Q: The target is a DNA-binding protein from Streptococcus: MRKRSLREIRKHRRLTQEELALQTGISIRTIARYEKDVAMLRRAKYEKLRLIAAALSVSVDDIFLDDTSVFMKLKH

The starting antibody Fv, with its heavy (HC) and light (LC) chains each numbered sequentially, is: VH: QVQLVQSGAEVKKPGASVKVSCKAFGYTFTSNPIHWVRQAPGQGLEWVGWINVKLGDEKYAQKFQGRVTMTRDTSISTAYMELSRLRSDDTAVYYCARYALRDGGLFFDVWGQGTMVTVSS VL: DIQMTQSPSSVSASVGDRVTIACRASQDVGYYVNWYQQRPGKAPQLLIYAASKLQSGVPSRFSGSGSGTDFTLTINSLQPEDFATYYCQQVSFEPLTFGGGTKLEIK

A model of the two together, with the target as the first chain:
């Protein structure tokens, strides 16, 4: 299964960070940190991940939460 | 034409609960969160919390955690805030507000008229 | 929590004056600052969003500026209806927080 970063999924859905913040109730600062730091996103409460996934019309499983360098090595 | 209309003033005794309603008109109620803000007499604005109207999830300011519950009924386009174990320093006007987005900004563009809650012995 | 510090807490001015109200955030909030006007006995109303953008229907004598931690609201050529209390608000961090307010009174 191919997972995409939060930022990639959001941009594919043509949502801004502000639109995602509005729809999830998660602050713009937190959204920005989740996109910048995958470790922060991985440690987010499942409730927050579910809200994000719902707003983006994906499942939580569609969101990349792993170290990208390790994941890329394994898929190439 | 967008409007939020709140329930009327309430007088309560310490230890009681109050439930304030906020009915939305002129827009799709589920498209925006509703926030609640209070203002004690002669004081500034204090954020109480918010509800995701579409999904029903909520978040409260820490000082209200355990005493406030925010809900909604999408069939009648109405949000609710219930505050329990009232004390005299809960005396305030309680506002609901629509959280909106335009041109990269997030803000409260529509406010209810306010509901005065007076807590007195 | 982000503290929003407004100054001054009150100001006396005359019709026609220029008034500047400052708001300082305790951390960098980007441009995510709003200004609200509240007349006595009324709900707040949005004036400025995203630090500097005017809400629809707000007269051009109102302007906002700033980013990061320092923000100002300026009222040029003060009118009788402008005597009210003004609040800044940040929406960058949870919880959303307001400044303490600035009461603008007629001199």
């Amino acid at each position: 299964m191919r997972k995409r970063s939060l930022r990639e999924i959001r941009k594919h859905r043509r949502l801004t960070q502000e639109e995602l913040a509005l729809q999830t109730g998660i602050s713009i600062r937190t959204i920005a940190r989740y996109e910048k730091d995958v470790a922060m996103l991985r440690r987010a409460k499942y409730e927050k991940l579910r809200l994000i996934a719902a707003a983006l019309s994906v499942s939580v499983d569609d969101i990349f939460l792993d170290d990208t360098s390790v994941f890329m090595k394994l898929k190439h | 034409q967008v409007q939020l209309v709140q329930s009327g003033a309430e007088v309560k005794k310490p230890g009681a609960s109050v439930k304030v309603s906020c009915k939305a008109f002129g827009y799709t109620f589920t498209s925006n969160p509703i926030h609640w803000v209070r203002q004690a007499p002669g004081q500034g604005l204090e954020w109480v919390g918010w509800i995701n109207v579409k999904l029903g999830d909520e978040k409260y300011a820490q000082k209200f955690q355990g005493r406030v519950t925010m809900t909604r009924d999408t069939s009648i386009s109405t949000a609710y805030m219930e505050l329990s174990r009232l004390r005299s320093d809960d005396t305030a006007v309680y506002y609901c507000a629509r959280y909106a987005l335009r041109d990269g900004g997030l803000f409260f563009d529509v406010w209810g008229q306010g509901t005065m809650v007076t807590v007195s012995s | 929590d982000i503290q929003m510090t407004q100054s001054p807490s009150s100001v006396s001015a005359s019709v026609g004056d220029r008034v500047t109200i400052a708001c300082r955030a305790s951390q960098d909030v980007g441009y995510y600052v709003n200004w609200y006007q509240q007349r006595p006995g009324k709900a707040p109303q949005l004036l400025i969003y995203a630090a500097s953008k005017l809400q629809s229907g707000v007269p051009s004598r109102f302007s906002g500026s700033g980013s990061g931690t320092d923000f100002t609201l300026t009222i040029n050529s003060l009118q009788p209806e402008d005597f009210a209390t003004y609040y800044c608000q940040q929406v960058s961090f949870e919880p959303l927080t307001f400044g303490g307010g600035t009461k603008l009174e007629i001199k």

A: All structures and changes in binding described here are computed predictions, not measurements.

Q: Is it correct to say that the HC Y99F variant outperforms the starting design?

A: No, predicted binding is on par, so the starting design remains the incumbent. HC Y99, in CDR-H3, rests against target L22, and phenylalanine does the same. This suggests that the ring provides the useful contact and the hydroxyl adds little.

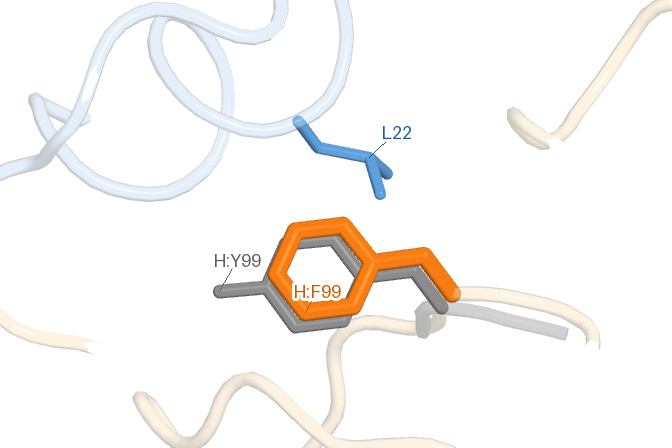
HC Y99F beside target L22, with the old side chain in gray, the new one in orange and the target in blue. Each close-up shows one of several predicted models, with close polar atoms joined by dashes; the text counts only contacts that most of the models share.

Q: Do HC N52H and HC L55Y together make the antibody bind better?

A: No, it is predicted to bind worse. In the incumbent's CDR-H2, HC N52 hydrogen-bonds to the backbone of target Q23, while HC L55 only grazes target L51. The variant cannot be placed reliably on the target, so its contacts are unknown. Histidine may fail to reproduce the asparagine's hydrogen bond, but either substitution could be responsible.

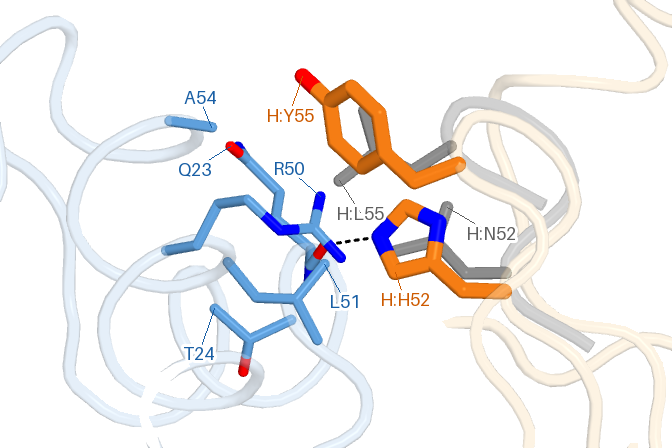
HC N52H and HC L55Y with target Q23, T24, R50, L51 and A54.

Q: Could HC L106M boost affinity for the target?

A: No, it is expected to reduce binding. HC L106, in CDR-H3, lies against E18 and L22 on a target helix. With methionine, the modelled complex is too uncertain to read. Both residues are hydrophobic, so the shorter, branched shape of leucine may be what suits this surface.

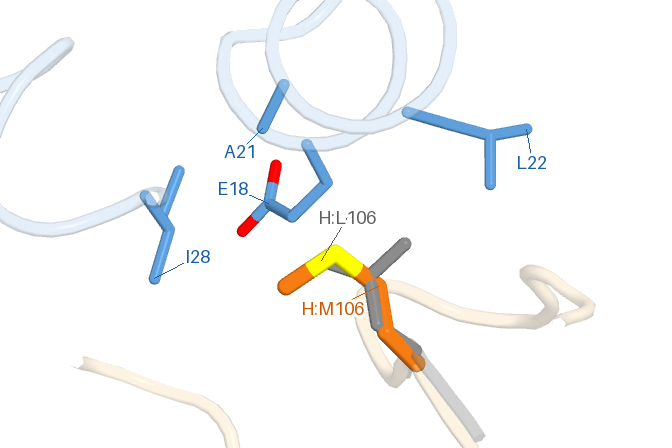
HC L106M with target E18, A21, L22 and I28.

Q: Rate LC F93D: helps, hurts, or neutral?

A: It helps greatly in the prediction, and this variant becomes the incumbent. LC F93, in CDR-L3, leans on target R29. Aspartate keeps that contact and also touches and hydrogen-bonds to target S27. Nearby, LC Q27 gains a hydrogen bond to target R29.

A small, negative hydrogen-bond acceptor plausibly suits a serine and arginine patch better than a nonpolar ring does. The gain comes despite lost contacts between HC W50 and target T24, HC D57 and target L51, and LC E94 and target S27.

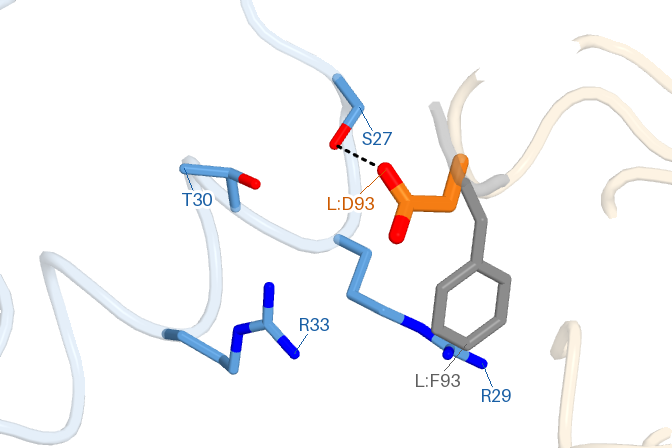
LC F93D with target S27, R29, T30 and R33.

Q: True or false: LC S92A would cost the antibody some of its binding.

A: False; predicted binding is retained at about the same level, and the incumbent stands. LC S92 forms a backbone-to-backbone hydrogen bond with target R29. That bond needs no hydroxyl, and alanine preserves it. A salt bridge also appears between HC D57 and target R50, without evident benefit.

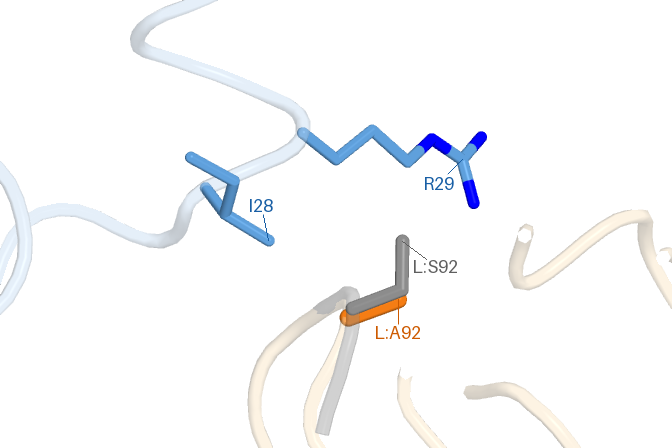
LC S92A with target I28 and R29.

Q: In short, what is the expected effect of HC Y99V?

A: It is expected to diminish binding sharply. The tyrosine sits against target L22, whereas the valine variant has no dependable bound structure. Since phenylalanine is tolerated here, a reasonable inference is that valine lacks the reach and broad face with which a ring covers that leucine.

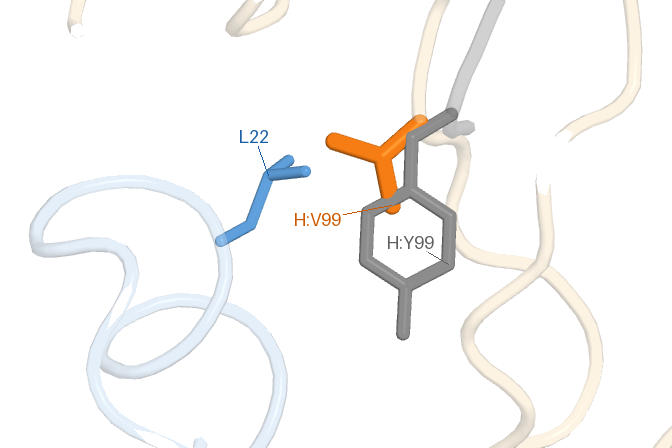
HC Y99V with target L22.

Q: Is it correct that LC Q27D outperforms the incumbent?

A: No, the two are on par in computed binding, so glutamine stays. The hydrogen bond from LC Q27, in CDR-L1, to target R29 becomes a salt bridge, and HC D57 regains contact with target L51. Pairing charges means stripping some water from them, a cost that may cancel the added attraction.

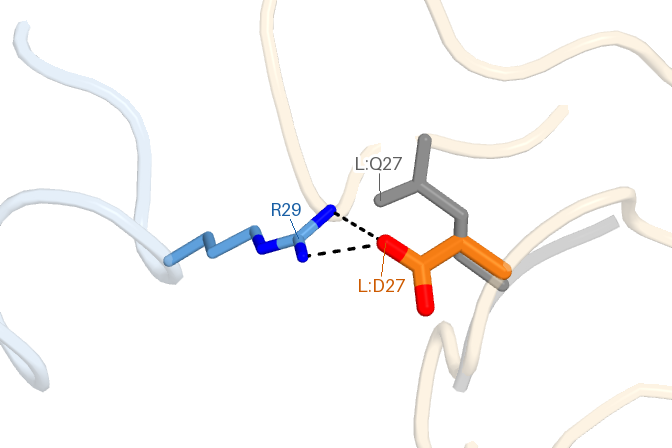
LC Q27D with target R29.

Q: Does combining HC L106H with LC V91I improve binding?

A: No, predicted binding is far worse. In the incumbent, HC L106 meets target E18 and L22, and LC V91 just brushes target I28. No trustworthy arrangement emerges for the variant. A polar histidine may sit poorly against target L22, and the methionine result already suggests that HC 106 is sensitive, but this step cannot separate the two substitutions.

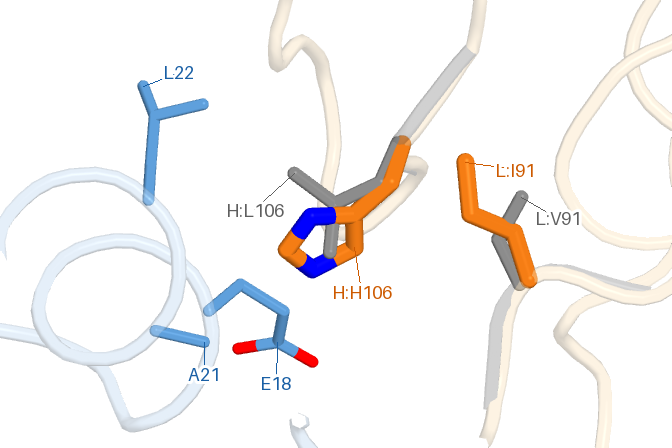
HC L106H and LC V91I, overlaid on the earlier design's pose, with target E18, A21 and L22.

Q: Could LC S92V strengthen binding?

A: No, binding is expected to stay level, and serine is kept. Valine preserves the backbone hydrogen bond to target R29 and adds contact with target I28 and R29. The salt bridge from HC D57 to target R50 appears here too. These additions bring no clear gain, and the contacts alone do not say why.

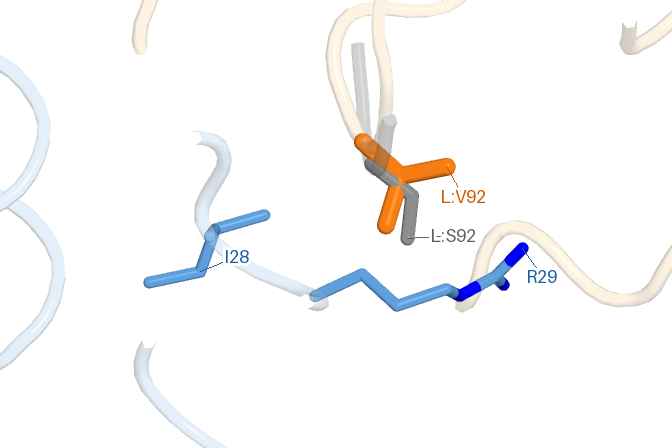
LC S92V with target I28 and R29.

Q: How does LC Y32L rate: helps, hurts, or neutral?

A: It hurts predicted binding badly. LC Y32, in CDR-L1, hydrogen-bonds to target E18 while lying against both that residue and target I28. The leucine variant's position on the target is uncertain. Its side chain cannot hydrogen-bond and has no flat ring, and either loss could matter.

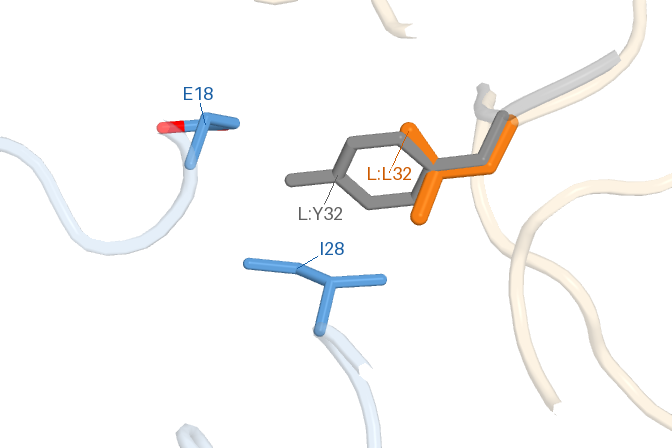
LC Y32L, overlaid on the earlier design's pose, with target E18 and I28.

Q: True or false: LC S92F would give up some binding.

A: False; it gains predicted binding and joins LC D93 in a new incumbent. Phenylalanine keeps the serine's backbone hydrogen bond to target R29 and settles against target I28 and R29. In addition, HC L106 now reaches target I28, and LC D93 forms a salt bridge with target R29.

Valine touches the same two residues without a gain, and alanine is also neutral. The larger ring may cover the isoleucine and the arginine's nonpolar stem more fully, or help position its neighbours.

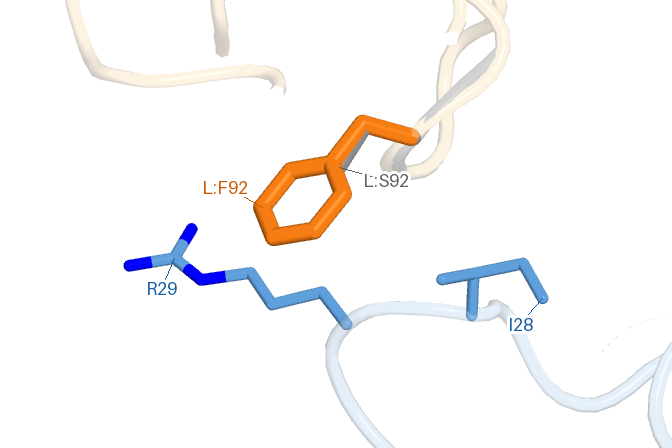
LC S92F with target I28 and R29.

Q: What is the expected effect of LC Y32R together with LC F92M?

A: They are expected to diminish binding. At LC 32, arginine replaces the hydrogen bond to target E18 with a salt bridge and still touches target E18 and I28. At LC 92, methionine keeps the phenylalanine's contacts with target I28 and R29.

Around them, LC Y31 loses its hydrogen bond to target E18 and LC D93 loses its salt bridge to target R29, although LC D28 gains a backbone hydrogen bond to that arginine. The losses may explain the decline, but neither substitution can be singled out.

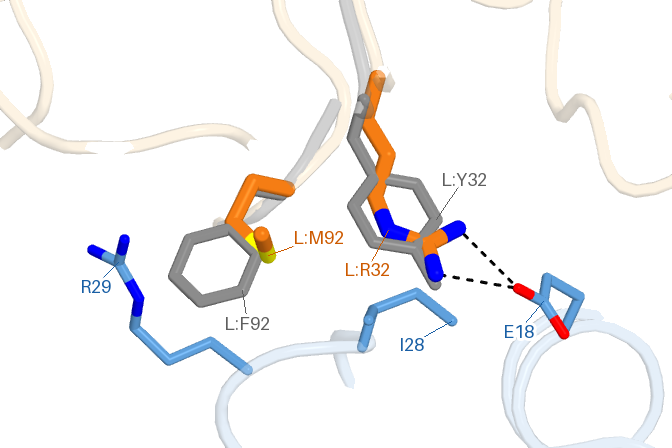
LC Y32R and LC F92M with target E18, I28 and R29.

Q: Is it correct to say that HC D57R with LC E94Y outperforms the incumbent?

A: Yes, it is predicted to bind better, and both substitutions are carried forward. HC D57, in CDR-H2, sits near the likewise negative target E47. Arginine removes that pairing while keeping contact with target L51. LC E94 only skims target G25 and S27, whereas tyrosine rests against that serine.

LC F92 also gains a backbone-to-backbone hydrogen bond with target I28, and HC K59 is no longer close to the likewise positive target K48. Less repulsion and a closer CDR-L3 fit are both plausible causes, and their shares are unknown.

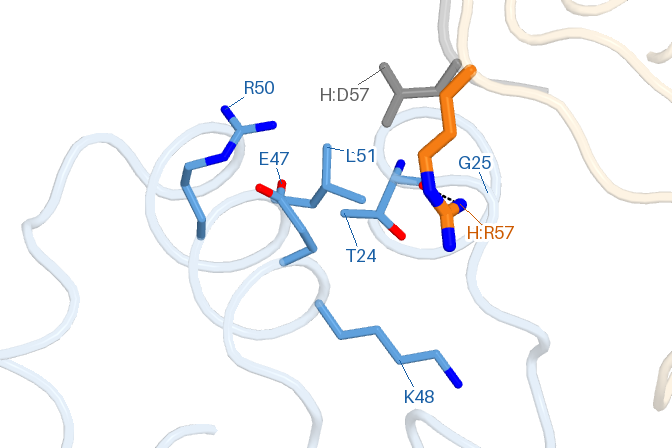
HC D57R with target T24, G25, E47, K48, R50 and L51.

Q: Does LC Y32R on its own make the antibody bind better?

A: No, modelled binding is far worse. Arginine forms a salt bridge with target E18 and still touches target I28, but lacks the tyrosine's packing against the glutamate. LC Q27 also loses its hydrogen bond to target R29. Taken with the leucine result, this suggests that the site prefers a ring bearing a hydrogen-bond donor to either positive charge or hydrophobicity alone.

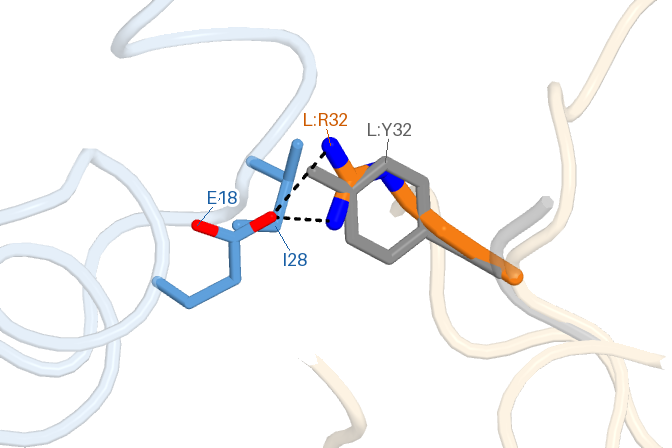
LC Y32R with target E18 and I28.

Q: Could HC R57F with HC Y99G boost affinity?

A: No, the pair is predicted to reduce it. At HC 57, phenylalanine contacts target T24 and G25 instead of L51. At HC 99, glycine gives up the contact with target L22 and finds no stable replacement. HC L106 also loses touch with that leucine, and HC N52 loses its hydrogen bond to the target Q23 backbone. Removing the ring at HC 99 is a plausible cause, given the valine result, though this step does not isolate it.

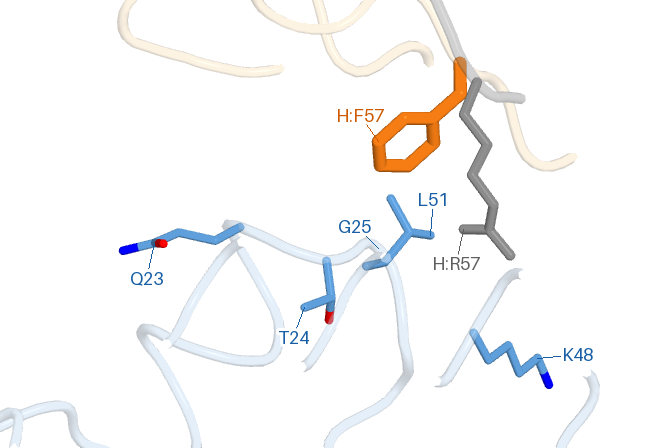
HC R57F with target Q23, T24, G25, K48 and L51.

Q: Rate HC L55F: helps, hurts, or neutral?

A: Neutral in the prediction, so leucine stays. HC L55 makes only glancing contact with target Q23 and L51, and phenylalanine makes no consistent contact at all. The position seems to lie at the rim of the interface, where neither residue contributes much.

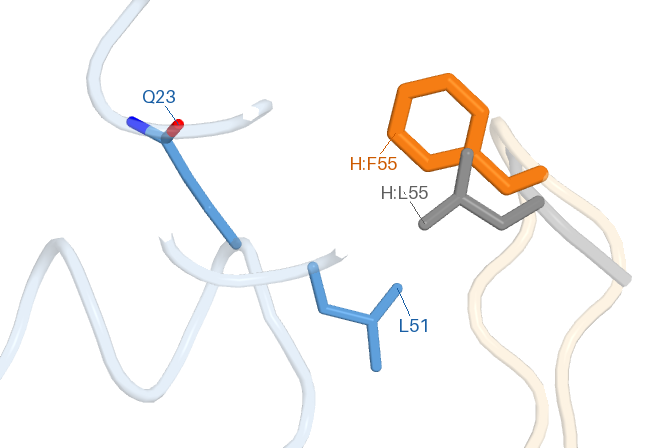
HC L55F with target Q23 and L51.

Q: Which design is best overall?

A: It is the incumbent carrying HC D57R, LC S92F, LC F93D and LC E94Y. It is predicted to bind far better than the starting design, and its interface is modelled with confidence.

Its sequence is: VH: QVQLVQSGAEVKKPGASVKVSCKAFGYTFTSNPIHWVRQAPGQGLEWVGWINVKLGREKYAQKFQGRVTMTRDTSISTAYMELSRLRSDDTAVYYCARYALRDGGLFFDVWGQGTMVTVSS VL: DIQMTQSPSSVSASVGDRVTIACRASQDVGYYVNWYQQRPGKAPQLLIYAASKLQSGVPSRFSGSGSGTDFTLTINSLQPEDFATYYCQQVFDYPLTFGGGTKLEIK

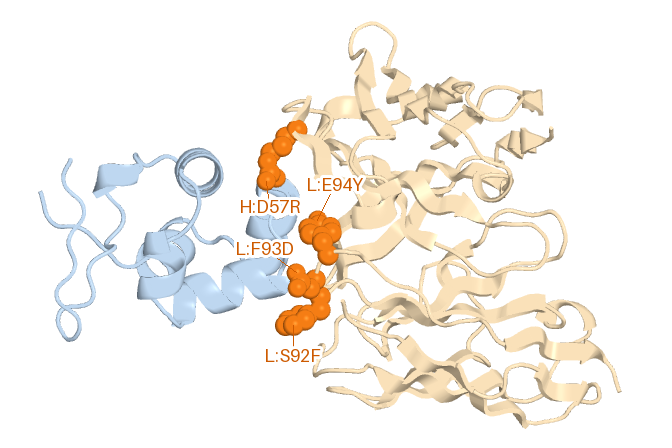
The whole final complex, with the target in pale blue, the antibody in pale orange and the side chains that differ from the start as orange spheres.

Q: What does this target want from a binder?

A: Along target S27, I28 and R29, the predictions favor aspartate at LC 93 for hydrogen bonding and charge pairing, and phenylalanine at LC 92 for broad contact alongside its backbone hydrogen bonds. They also favor tyrosine at LC 94 together with arginine at HC 57, near target L51, over the two original acidic residues.

On the helix bearing target E18 and L22, they favor tyrosine at LC 32, an aromatic ring at HC 99 and leucine at HC 106. Asparagine at HC 52 looks worth keeping for its bond to the target Q23 backbone, though the evidence comes from a paired substitution. HC P33, HC W50, HC L101 and LC Y31 also contact the target, but no step tests them.

The predictions argue against small residues at HC 99, leucine or arginine at LC 32, and even the conservative methionine at HC 106. They also caution against relying on a new salt bridge alone: it leaves computed binding level at LC 27 and does not make up for the lost tyrosine at LC 32.